# Binding the β-sheet of a heavy-metal-associated domain

An exposed β-sheet offers an antibody little to reach into. A binder must cover small hydrophobic side chains, accommodate the charges around them and find partners for the backbone groups along the sheet's edge. The target here, a bacterial heavy-metal-associated domain-containing protein, posed that problem. Every structure was predicted and every binding outcome inferred from those models, with nothing measured.

Target sequence: MRTEILKVTGMTCGGCVSIIENALRTVPGVSSVAVSLANQEAIVQFSEAQTSQEQLQSAIEKAGYGVAKSGLAAPVSAKGGCCA

Starting antibody Fv: VH: QVQLVQSGAEVKKPGSSVKVSCKASGGTYRYLAISWVRQAPGQGLEWMGWIFINFSFTNYAQKFQGRVIITADESSNTAYMELNSLKSEDTAVYYCAKHKLDVDGYGGRITLLGFEIWGQGTMVTVSS VL: DIVLTQTPLSLPVSLGDQASISCRSSQSLLDDDDDNYQHWYLQKPGQSPKLLIYKGSNRASGVPDRFSGSGSGTDFTLKISRVEAEDLGVYFCSQQQGSLRVTFGAGTKLELK

The two are predicted to dock like this:
Amino acid sequence: MRTEILKVTGMTCGGCVSIIENALRTVPGVSSVAVSLANQEAIVQFSEAQTSQEQLQSAIEKAGYGVAKSGLAAPVSAKGGCCA
Amino acid sequence: QVQLVQSGAEVKKPGSSVKVSCKASGGTYRYLAISWVRQAPGQGLEWMGWIFINFSFTNYAQKFQGRVIITADESSNTAYMELNSLKSEDTAVYYCAKHKLDVDGYGGRITLLGFEIWGQGTMVTVSS
Amino acid sequence: DIVLTQTPLSLPVSLGDQASISCRSSQSLLDDDDDNYQHWYLQKPGQSPKLLIYKGSNRASGVPDRFSGSGSGTDFTLKISRVEAEDLGVYFCSQQQGSLRVTFGAGTKLELK
């Protein structure tokens, strides 16, 4: 079981939080998720036997958001509908 | 230097609840994870649960699941531990402790390690 | 839960002795990066516990070099090369694999003969 913080890009309002949380919860092996809008981060607890960092990143990207590695530029918002 | 300051000693009756506070001060905290650990008189250490304050993200020991509630106030860097339905065997010193964090240089992995800073402890006495 | 078994439970010593405390885990504490999530604490009488060794062998800040941790997987050892009066107290081993759950050993009391 592993705990990771993912730096999420494109998150602009509280509606984005729910979308990202739900996307991450669909990944097999994810046991817990919390998202901080203020920090632009998600904390995820998961089984490394079932879940890879690439799967978590893919789930966020499929939901319309980005995953940044430390120091990368802020991405463009992928879905205006979460903040409409 | 980082310090953890806990609320004062409490005397409680069986069946009641207690809520102990733990304020982290003396530093800038990008990430703050706090565990609660208790020690009955003359006995060893017993982990109760932890909270990652920045996310209000919690994990509880199975023994305490359903009886303990750990909460936090991020604006004041304060964690709280509430223990319900107190019994005489809950008489103990309750410590809060700050986790040592290990941060991966890529990918954003954070590992919670041992307890690098401990509060002074809060004695909770449950007696009829 | 992962069970940690400490031996001995009581260790009488004279000042200047070498001391050795064992911690055995019911499961391997080695992660996929070959790090051991095993830690050691000292609790002096009337005080809060203090971290001595983290990840099996790393000394915490301010810990004298007479303390050393060793071992891997299931078997861990804390050694004190020359016991001083300030080293007396109860030593606890712990594990915190993946930050899921923490468990402690029962403790080893280091005391004067």

Binder residues are marked HC (heavy chain) or LC (light chain), and unmarked residues belong to the target. Numbering is sequential along each chain.

At the start, HC Phe52, HC Phe55 and HC Phe57 covered the sheet around target Ile43. CDR-H1 engaged Glu41, and CDR-H3 ran along the first strand, where HC Gly108 formed a backbone hydrogen bond with Ile5.

## Design 1

HC p.Phe57Trp/p.Gly107Thr enlarged a ring lying across target Ser32 to Ala34, Ile43 and Gln45, and replaced a glycine whose backbone bonded to Gln53. Predicted affinity was essentially unchanged, so the start remained the working design. Both new residues kept the old partners, and small packing gains and losses elsewhere may have cancelled.

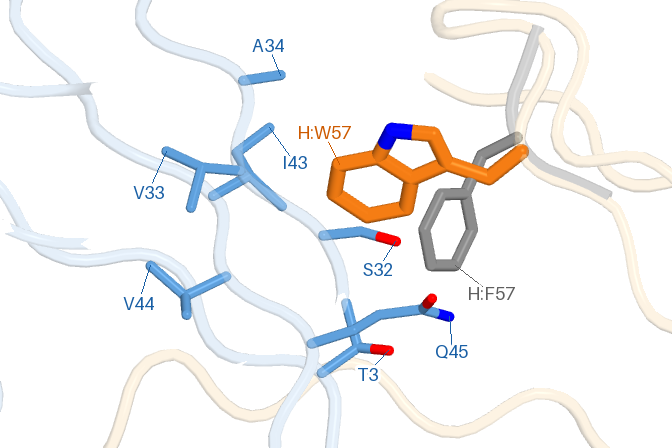
HC p.Phe57Trp, with the old side chain gray, the new one orange, and target residues including Ser32, Ile43 and Gln45 blue. Each close-up shows one of several predicted models, with close polar atoms joined by dashes; the discussion ignores those that don't recur across predictions.

## Design 2

HC p.Val103Leu/p.Arg109Lys came with LC p.Ser99Phe. Of the old residues, only HC Arg109 had steady contacts, lying against target Glu4 and the similarly charged Arg2. Predicted affinity was higher, and this became the working design. LC Phe99 now covered Thr3 and Ile43, while HC Lys109 still touched Arg2. Added burial and eased repulsion were both plausible, but neither was isolated.

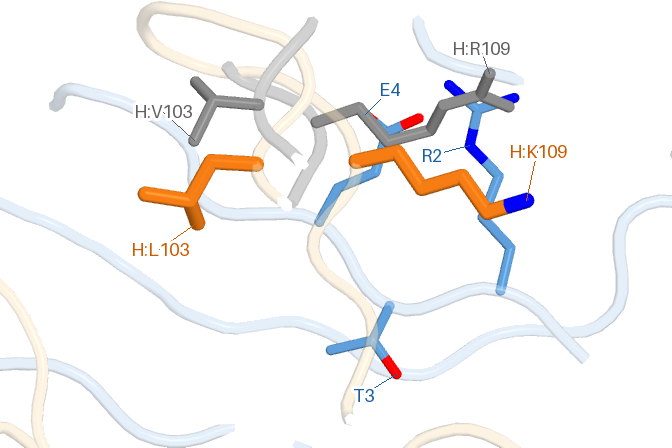
HC p.Val103Leu/p.Arg109Lys with target Arg2, Thr3 and Glu4.

## Design 3

HC p.Arg30Glu/p.Lys109Tyr replaced an arginine salt-bridged to target Glu41, near Lys7, and the lysine resting on Arg2. The pair was predicted to bind far worse and was dropped. No reliable binding geometry emerged, though putting a carboxylate beside Glu41 was a likely liability.

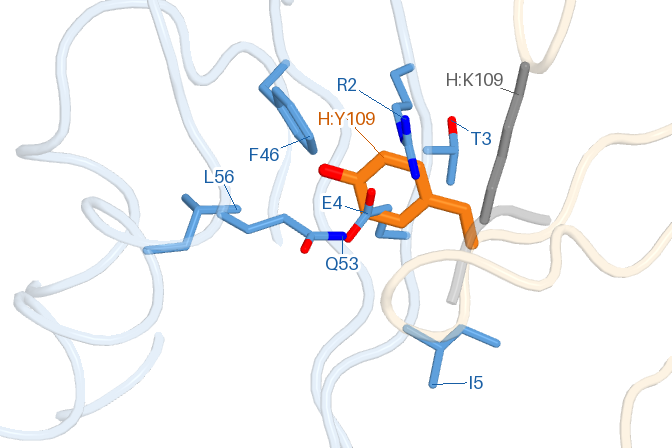
HC p.Lys109Tyr with target Arg2 to Ile5, Phe46 and Gln53.

## Design 4

HC p.Arg30Ser/p.Phe55Gly/p.Gly107Arg altered the partner of target Glu41, a ring spanning Ile5, Ala34 to Ser36 and Glu41 to Ile43, and a glycine now grazing Ile5. The combination was computed to be highly unfavorable. The antibody could not be placed with confidence, perhaps because the broadly packed ring and the salt bridge went together.

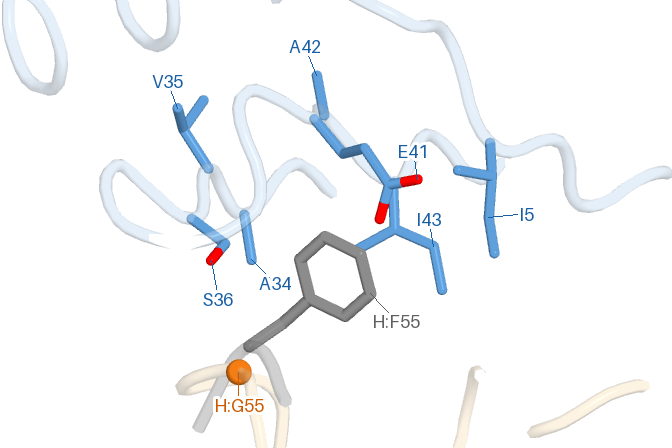
HC p.Phe55Gly with target Ile5, Ala34 to Ser36 and Glu41 to Ile43.

## Design 5

Next came HC p.Tyr31Asn/p.Phe52Tyr/p.Tyr106Ala. HC Tyr31 had covered target Ile5 and hydrogen-bonded to Glu41, HC Phe52 had met Ile43, and HC Tyr106 had no lasting partner. Predicted affinity was much lower. Disturbed packing over the isoleucines may have contributed, but the model was too uncertain to show it.

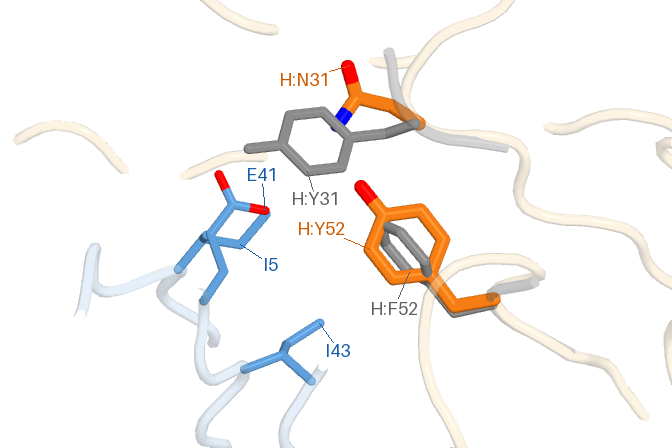
HC p.Tyr31Asn/p.Phe52Tyr with target Ile5, Glu41 and Ile43.

## Design 6

HC p.Arg30Gly/p.Ile110Met changed the arginine paired with target Glu41 and an isoleucine that lay on Thr3 and Ile5. This was predicted to destabilize the complex. HC Gly30 made no steady contact, and HC Met110 kept the backbone bond to Thr3 but packed only against Ile5. Either loss could have accounted for the result.

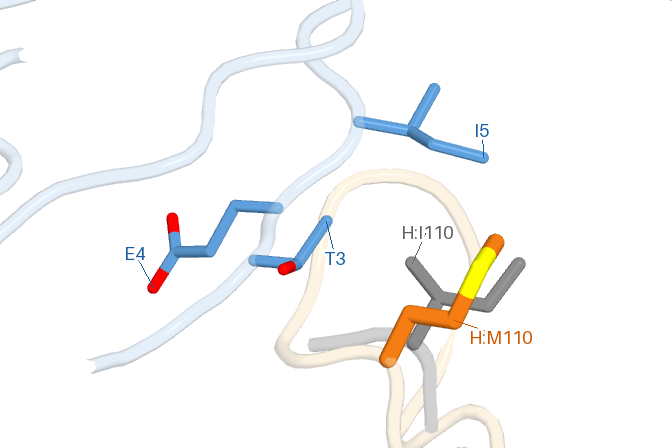
HC p.Ile110Met with target Thr3, Glu4 and Ile5.

## Design 7

In HC p.Arg30Glu/p.Gly107Glu/p.Lys109Phe, the outgoing residues had respectively paired with target Glu41, brushed Ile5 and leaned on Arg2. The design was predicted to bind worse. It docked differently, with HC Phe109 on Met1 and Gln45, HC Glu107 grazing Met1 and HC Glu30 unengaged. The more negative loops may have suited the original arrangement poorly.

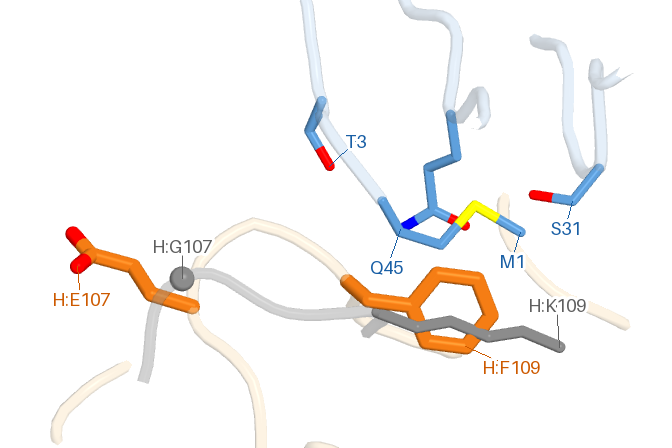
HC p.Gly107Glu/p.Lys109Phe with target Met1, Thr3, Ser31 and Gln45.

## Design 8

HC p.Tyr106Arg/p.Gly107Lys put positive charges at positions with little or no contact, while LC p.Phe99His replaced the ring on target Thr3 and Ile43. Predicted affinity was lower, and the docking was uncertain. The more polar histidine may have covered that patch less well, although its effect could not be separated from the charges.

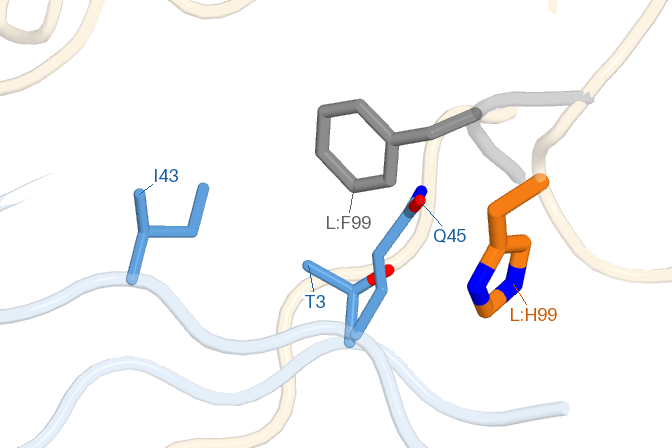
LC p.Phe99His with target Thr3, Ile43 and Gln45.

## Design 9

HC p.Lys109Leu and LC p.Leu100His replaced the lysine against target Arg2 and a leucine just reaching Gln45. Together they were predicted to destabilize the complex severely. No dependable model resulted, and those modest earlier contacts did not explain so large a loss.

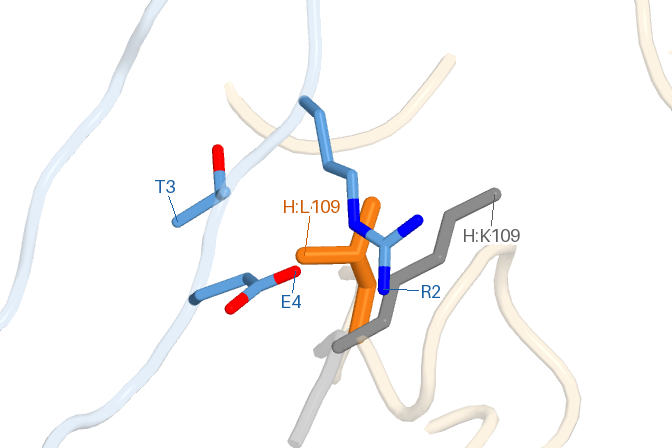
HC p.Lys109Leu with target Arg2, Thr3 and Glu4.

## Design 10

HC p.Arg30Asp/p.Tyr106Arg reversed the charge facing target Glu41 and replaced an unengaged tyrosine. The changes were computed to be unfavorable, leaving design 2 as the working design. HC Asp30 found no partner and HC Arg106 only skimmed Ser70, so the missing salt bridge was a likely cause.

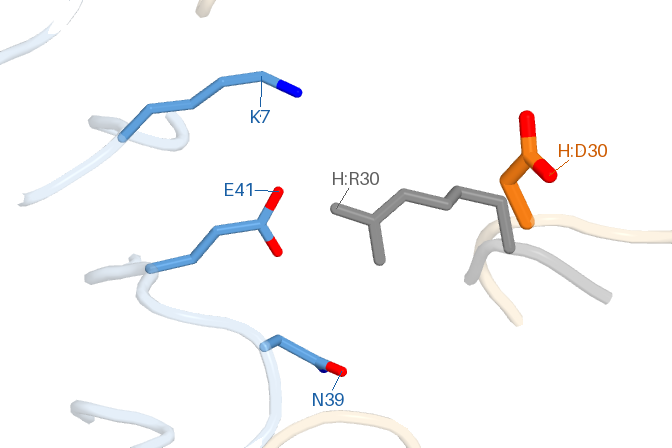
HC p.Arg30Asp with target Lys7, Asn39 and Glu41.

## Design 11

HC p.Phe57Trp/p.Phe115Met changed the ring on target Ser32, Ala34 and Ile43, along with one that had no steady target contact. Predicted affinity was much higher, making this the working design. HC Trp57 extended to Thr3 and Gln45 and hydrogen-bonded to Ser32, while HC Glu74 gained a bond to Asn39.

The larger indole plausibly helped, yet the same change had brought no net gain in design 1. The accompanying changes, or those inherited from design 2, may have made the difference.

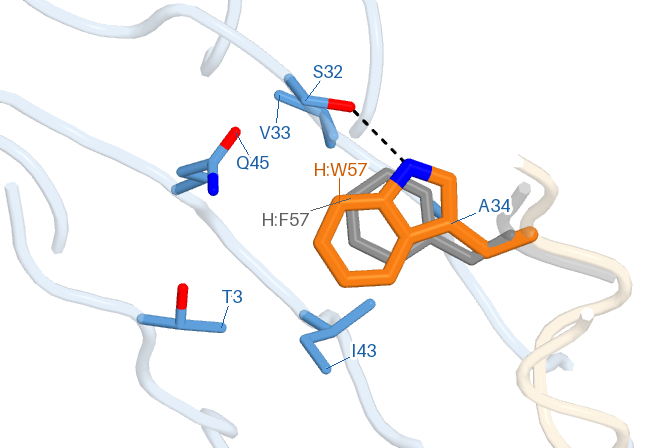
HC p.Phe57Trp with target Thr3, Ser32, Ala34, Ile43 and Gln45.

## Design 12

HC p.Arg30His/p.Lys109Met exchanged the basic residues contacting target Glu41 and Arg2. This design was predicted to bind far worse. HC Met109 still lay against Arg2, whereas HC His30 scarcely reached Lys7 and Glu41. Histidine, shorter and mostly neutral, probably could not replace the salt bridge, though the methionine may also have cost something.

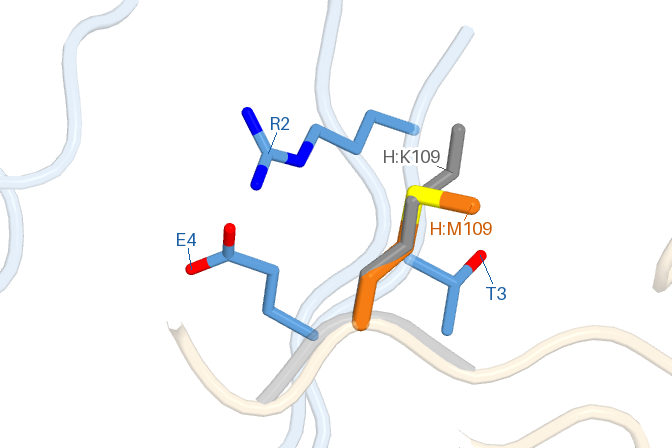
HC p.Lys109Met with target Arg2, Thr3 and Glu4.

## Design 13

HC p.Phe55Tyr/p.Tyr106Phe added a hydroxyl to the ring spanning target Ile5, Ala34 and Ile43, and took one from a ring grazing Ser70. The exchange was computed to be unfavorable. HC Tyr55 hydrogen-bonded to Asn39 and Glu41 but left Ile5 and Ala42. HC Arg30 also gained Asn39, while the hydrogen bonds acquired in design 11 disappeared. The new polar contacts apparently did not repay those losses.

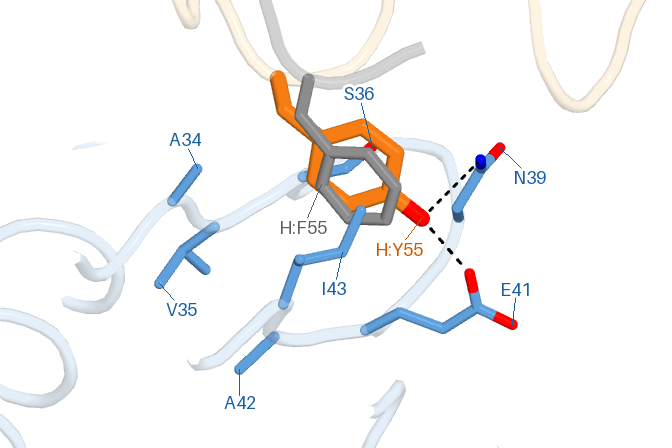
HC p.Phe55Tyr with target Ala34, Ser36, Asn39, Glu41 and Ile43.

## Design 14

LC p.Gln97Ile/p.Leu100Met replaced a glutamine without a steady partner and the leucine brushing target Gln45. Predicted affinity hardly moved, and design 11 was retained. Neither new side chain engaged the target, consistent with their peripheral positions.

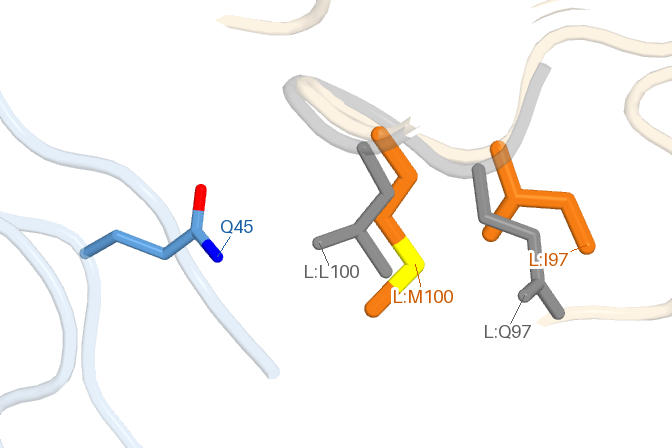
LC p.Gln97Ile/p.Leu100Met with target Gln45.

## Design 15

HC p.Tyr31Asn/p.Gly107Ala changed the tyrosine on target Ile5 and Glu41, and the glycine whose backbone bonded to Gln53 in the working design. The result was predicted to bind worse. Both new residues made only glancing contacts, their hydrogen bonds were gone, and HC Phe55 lost Ile5. Asparagine was probably too short to stand in for tyrosine.

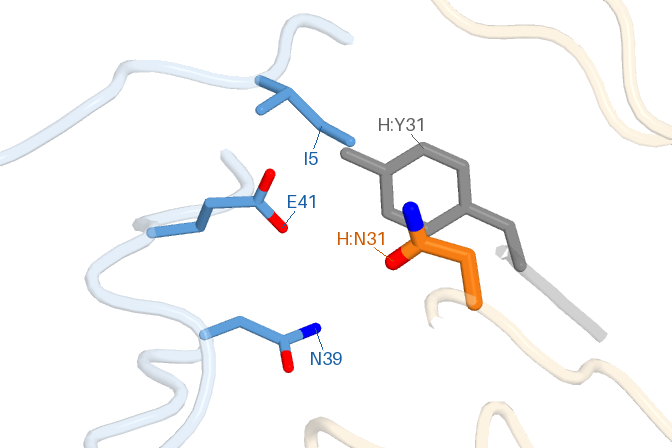
HC p.Tyr31Asn with target Ile5, Asn39 and Glu41.

## Design 16

HC p.Tyr31Asn/p.Gly107Asp revisited the same partners of target Ile5, Glu41 and Gln53. Predicted affinity was far lower than for the working design, with no trustworthy docking. Only HC residue 107 differed from design 15, suggesting that aspartate added a penalty, perhaps from stripping water off its carboxylate.

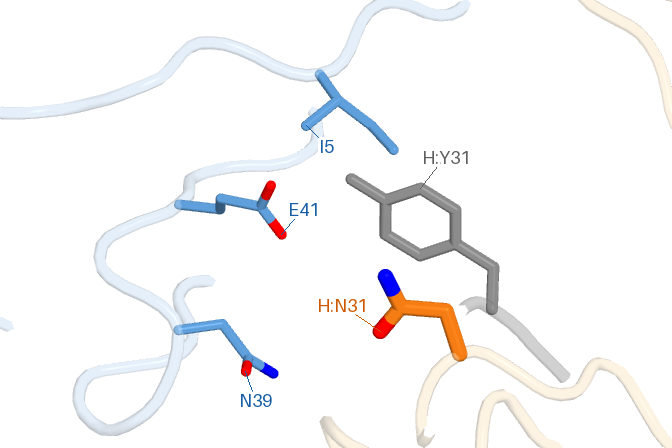
HC p.Tyr31Asn beside target Ile5, Asn39 and Glu41.

## Design 17

HC p.Gly107Thr and LC p.Gly98Asp replaced the glycine bonded to target Gln53 and another with no steady contact. They were predicted to stabilize the complex and entered the working design. HC Thr107 kept the Gln53 bond, LC Asp98 hydrogen-bonded to Thr3, and the LC Phe99 backbone bonded to Gln45, although HC Trp57 lost its bond to Ser32. The light-chain bonds were the likelier benefit, but the changes were not tested singly.

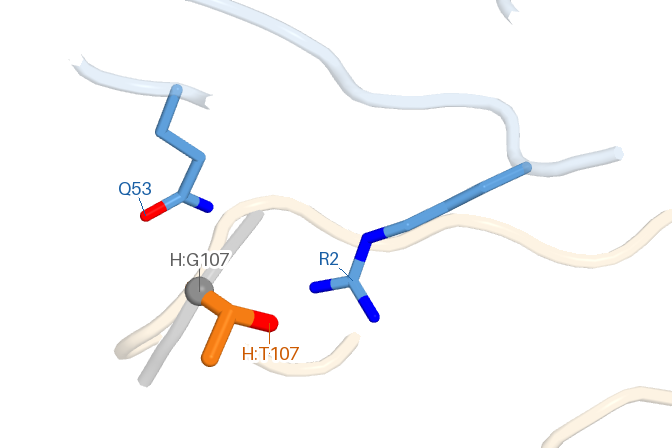
HC p.Gly107Thr with target Arg2 and Gln53.

## Design 18

LC p.Asp32Ser/p.Tyr37Phe removed a negative charge near target Glu48 and the hydroxyl of an unengaged tyrosine. The pair was computed to be roughly neutral and was not kept. LC Ser32 hydrogen-bonded to Glu48, but water may already have screened the repulsion it relieved.

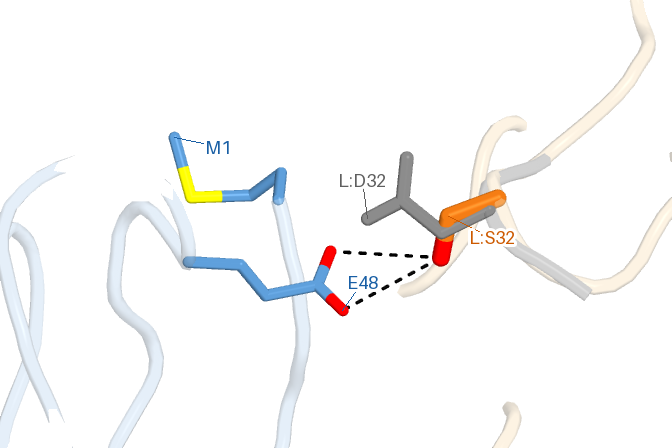
LC p.Asp32Ser with target Met1 and Glu48.

## What the predictions favored

Design 17 was the best overall, with far higher predicted affinity than the start and a confidently modelled interface. It carried HC p.Phe57Trp/p.Val103Leu/p.Gly107Thr/p.Arg109Lys/p.Phe115Met and LC p.Gly98Asp/p.Ser99Phe.

Final sequence: VH: QVQLVQSGAEVKKPGSSVKVSCKASGGTYRYLAISWVRQAPGQGLEWMGWIFINFSWTNYAQKFQGRVIITADESSNTAYMELNSLKSEDTAVYYCAKHKLDLDGYTGKITLLGMEIWGQGTMVTVSS VL: DIVLTQTPLSLPVSLGDQASISCRSSQSLLDDDDDNYQHWYLQKPGQSPKLLIYKGSNRASGVPDRFSGSGSGTDFTLKISRVEAEDLGVYFCSQQQDFLRVTFGAGTKLELK

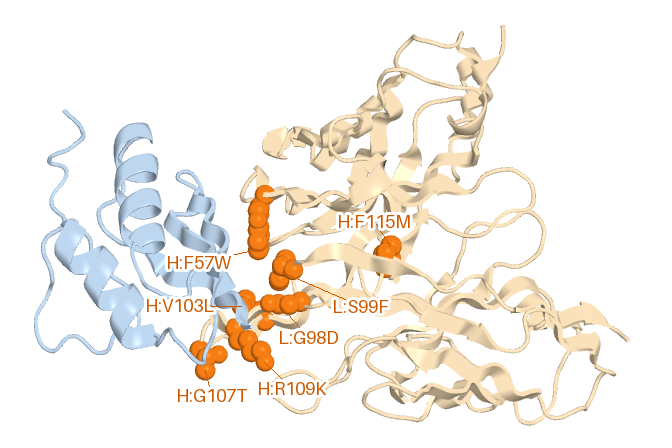
The final complex, with the target pale blue, the binder pale orange and side chains differing from the start as orange spheres.

The predictions favored aromatic cover over target Ile5, Ala34 and Ile43, supplied by HC Tyr31, HC Phe52, HC Phe55 and HC Trp57, with HC Arg30 and HC Tyr31 holding Glu41. Along the first strand, they favored backbone pairing through HC Gly108 and HC Ile110, lysine at HC 109, and glycine or threonine at HC 107 to keep the bond to Gln53. LC Asp98 and LC Phe99 gave Thr3 a hydrogen-bond partner and a ring to pack against.

They disfavored designs that replaced HC Arg30, shortened HC Tyr31, removed or hydroxylated the HC Phe55 ring, charged HC 107 or made HC 109 hydrophobic. Because the changes came in groups, the recurring patterns deserved the most weight: every design lacking the arginine opposite Glu41 was predicted to bind worse.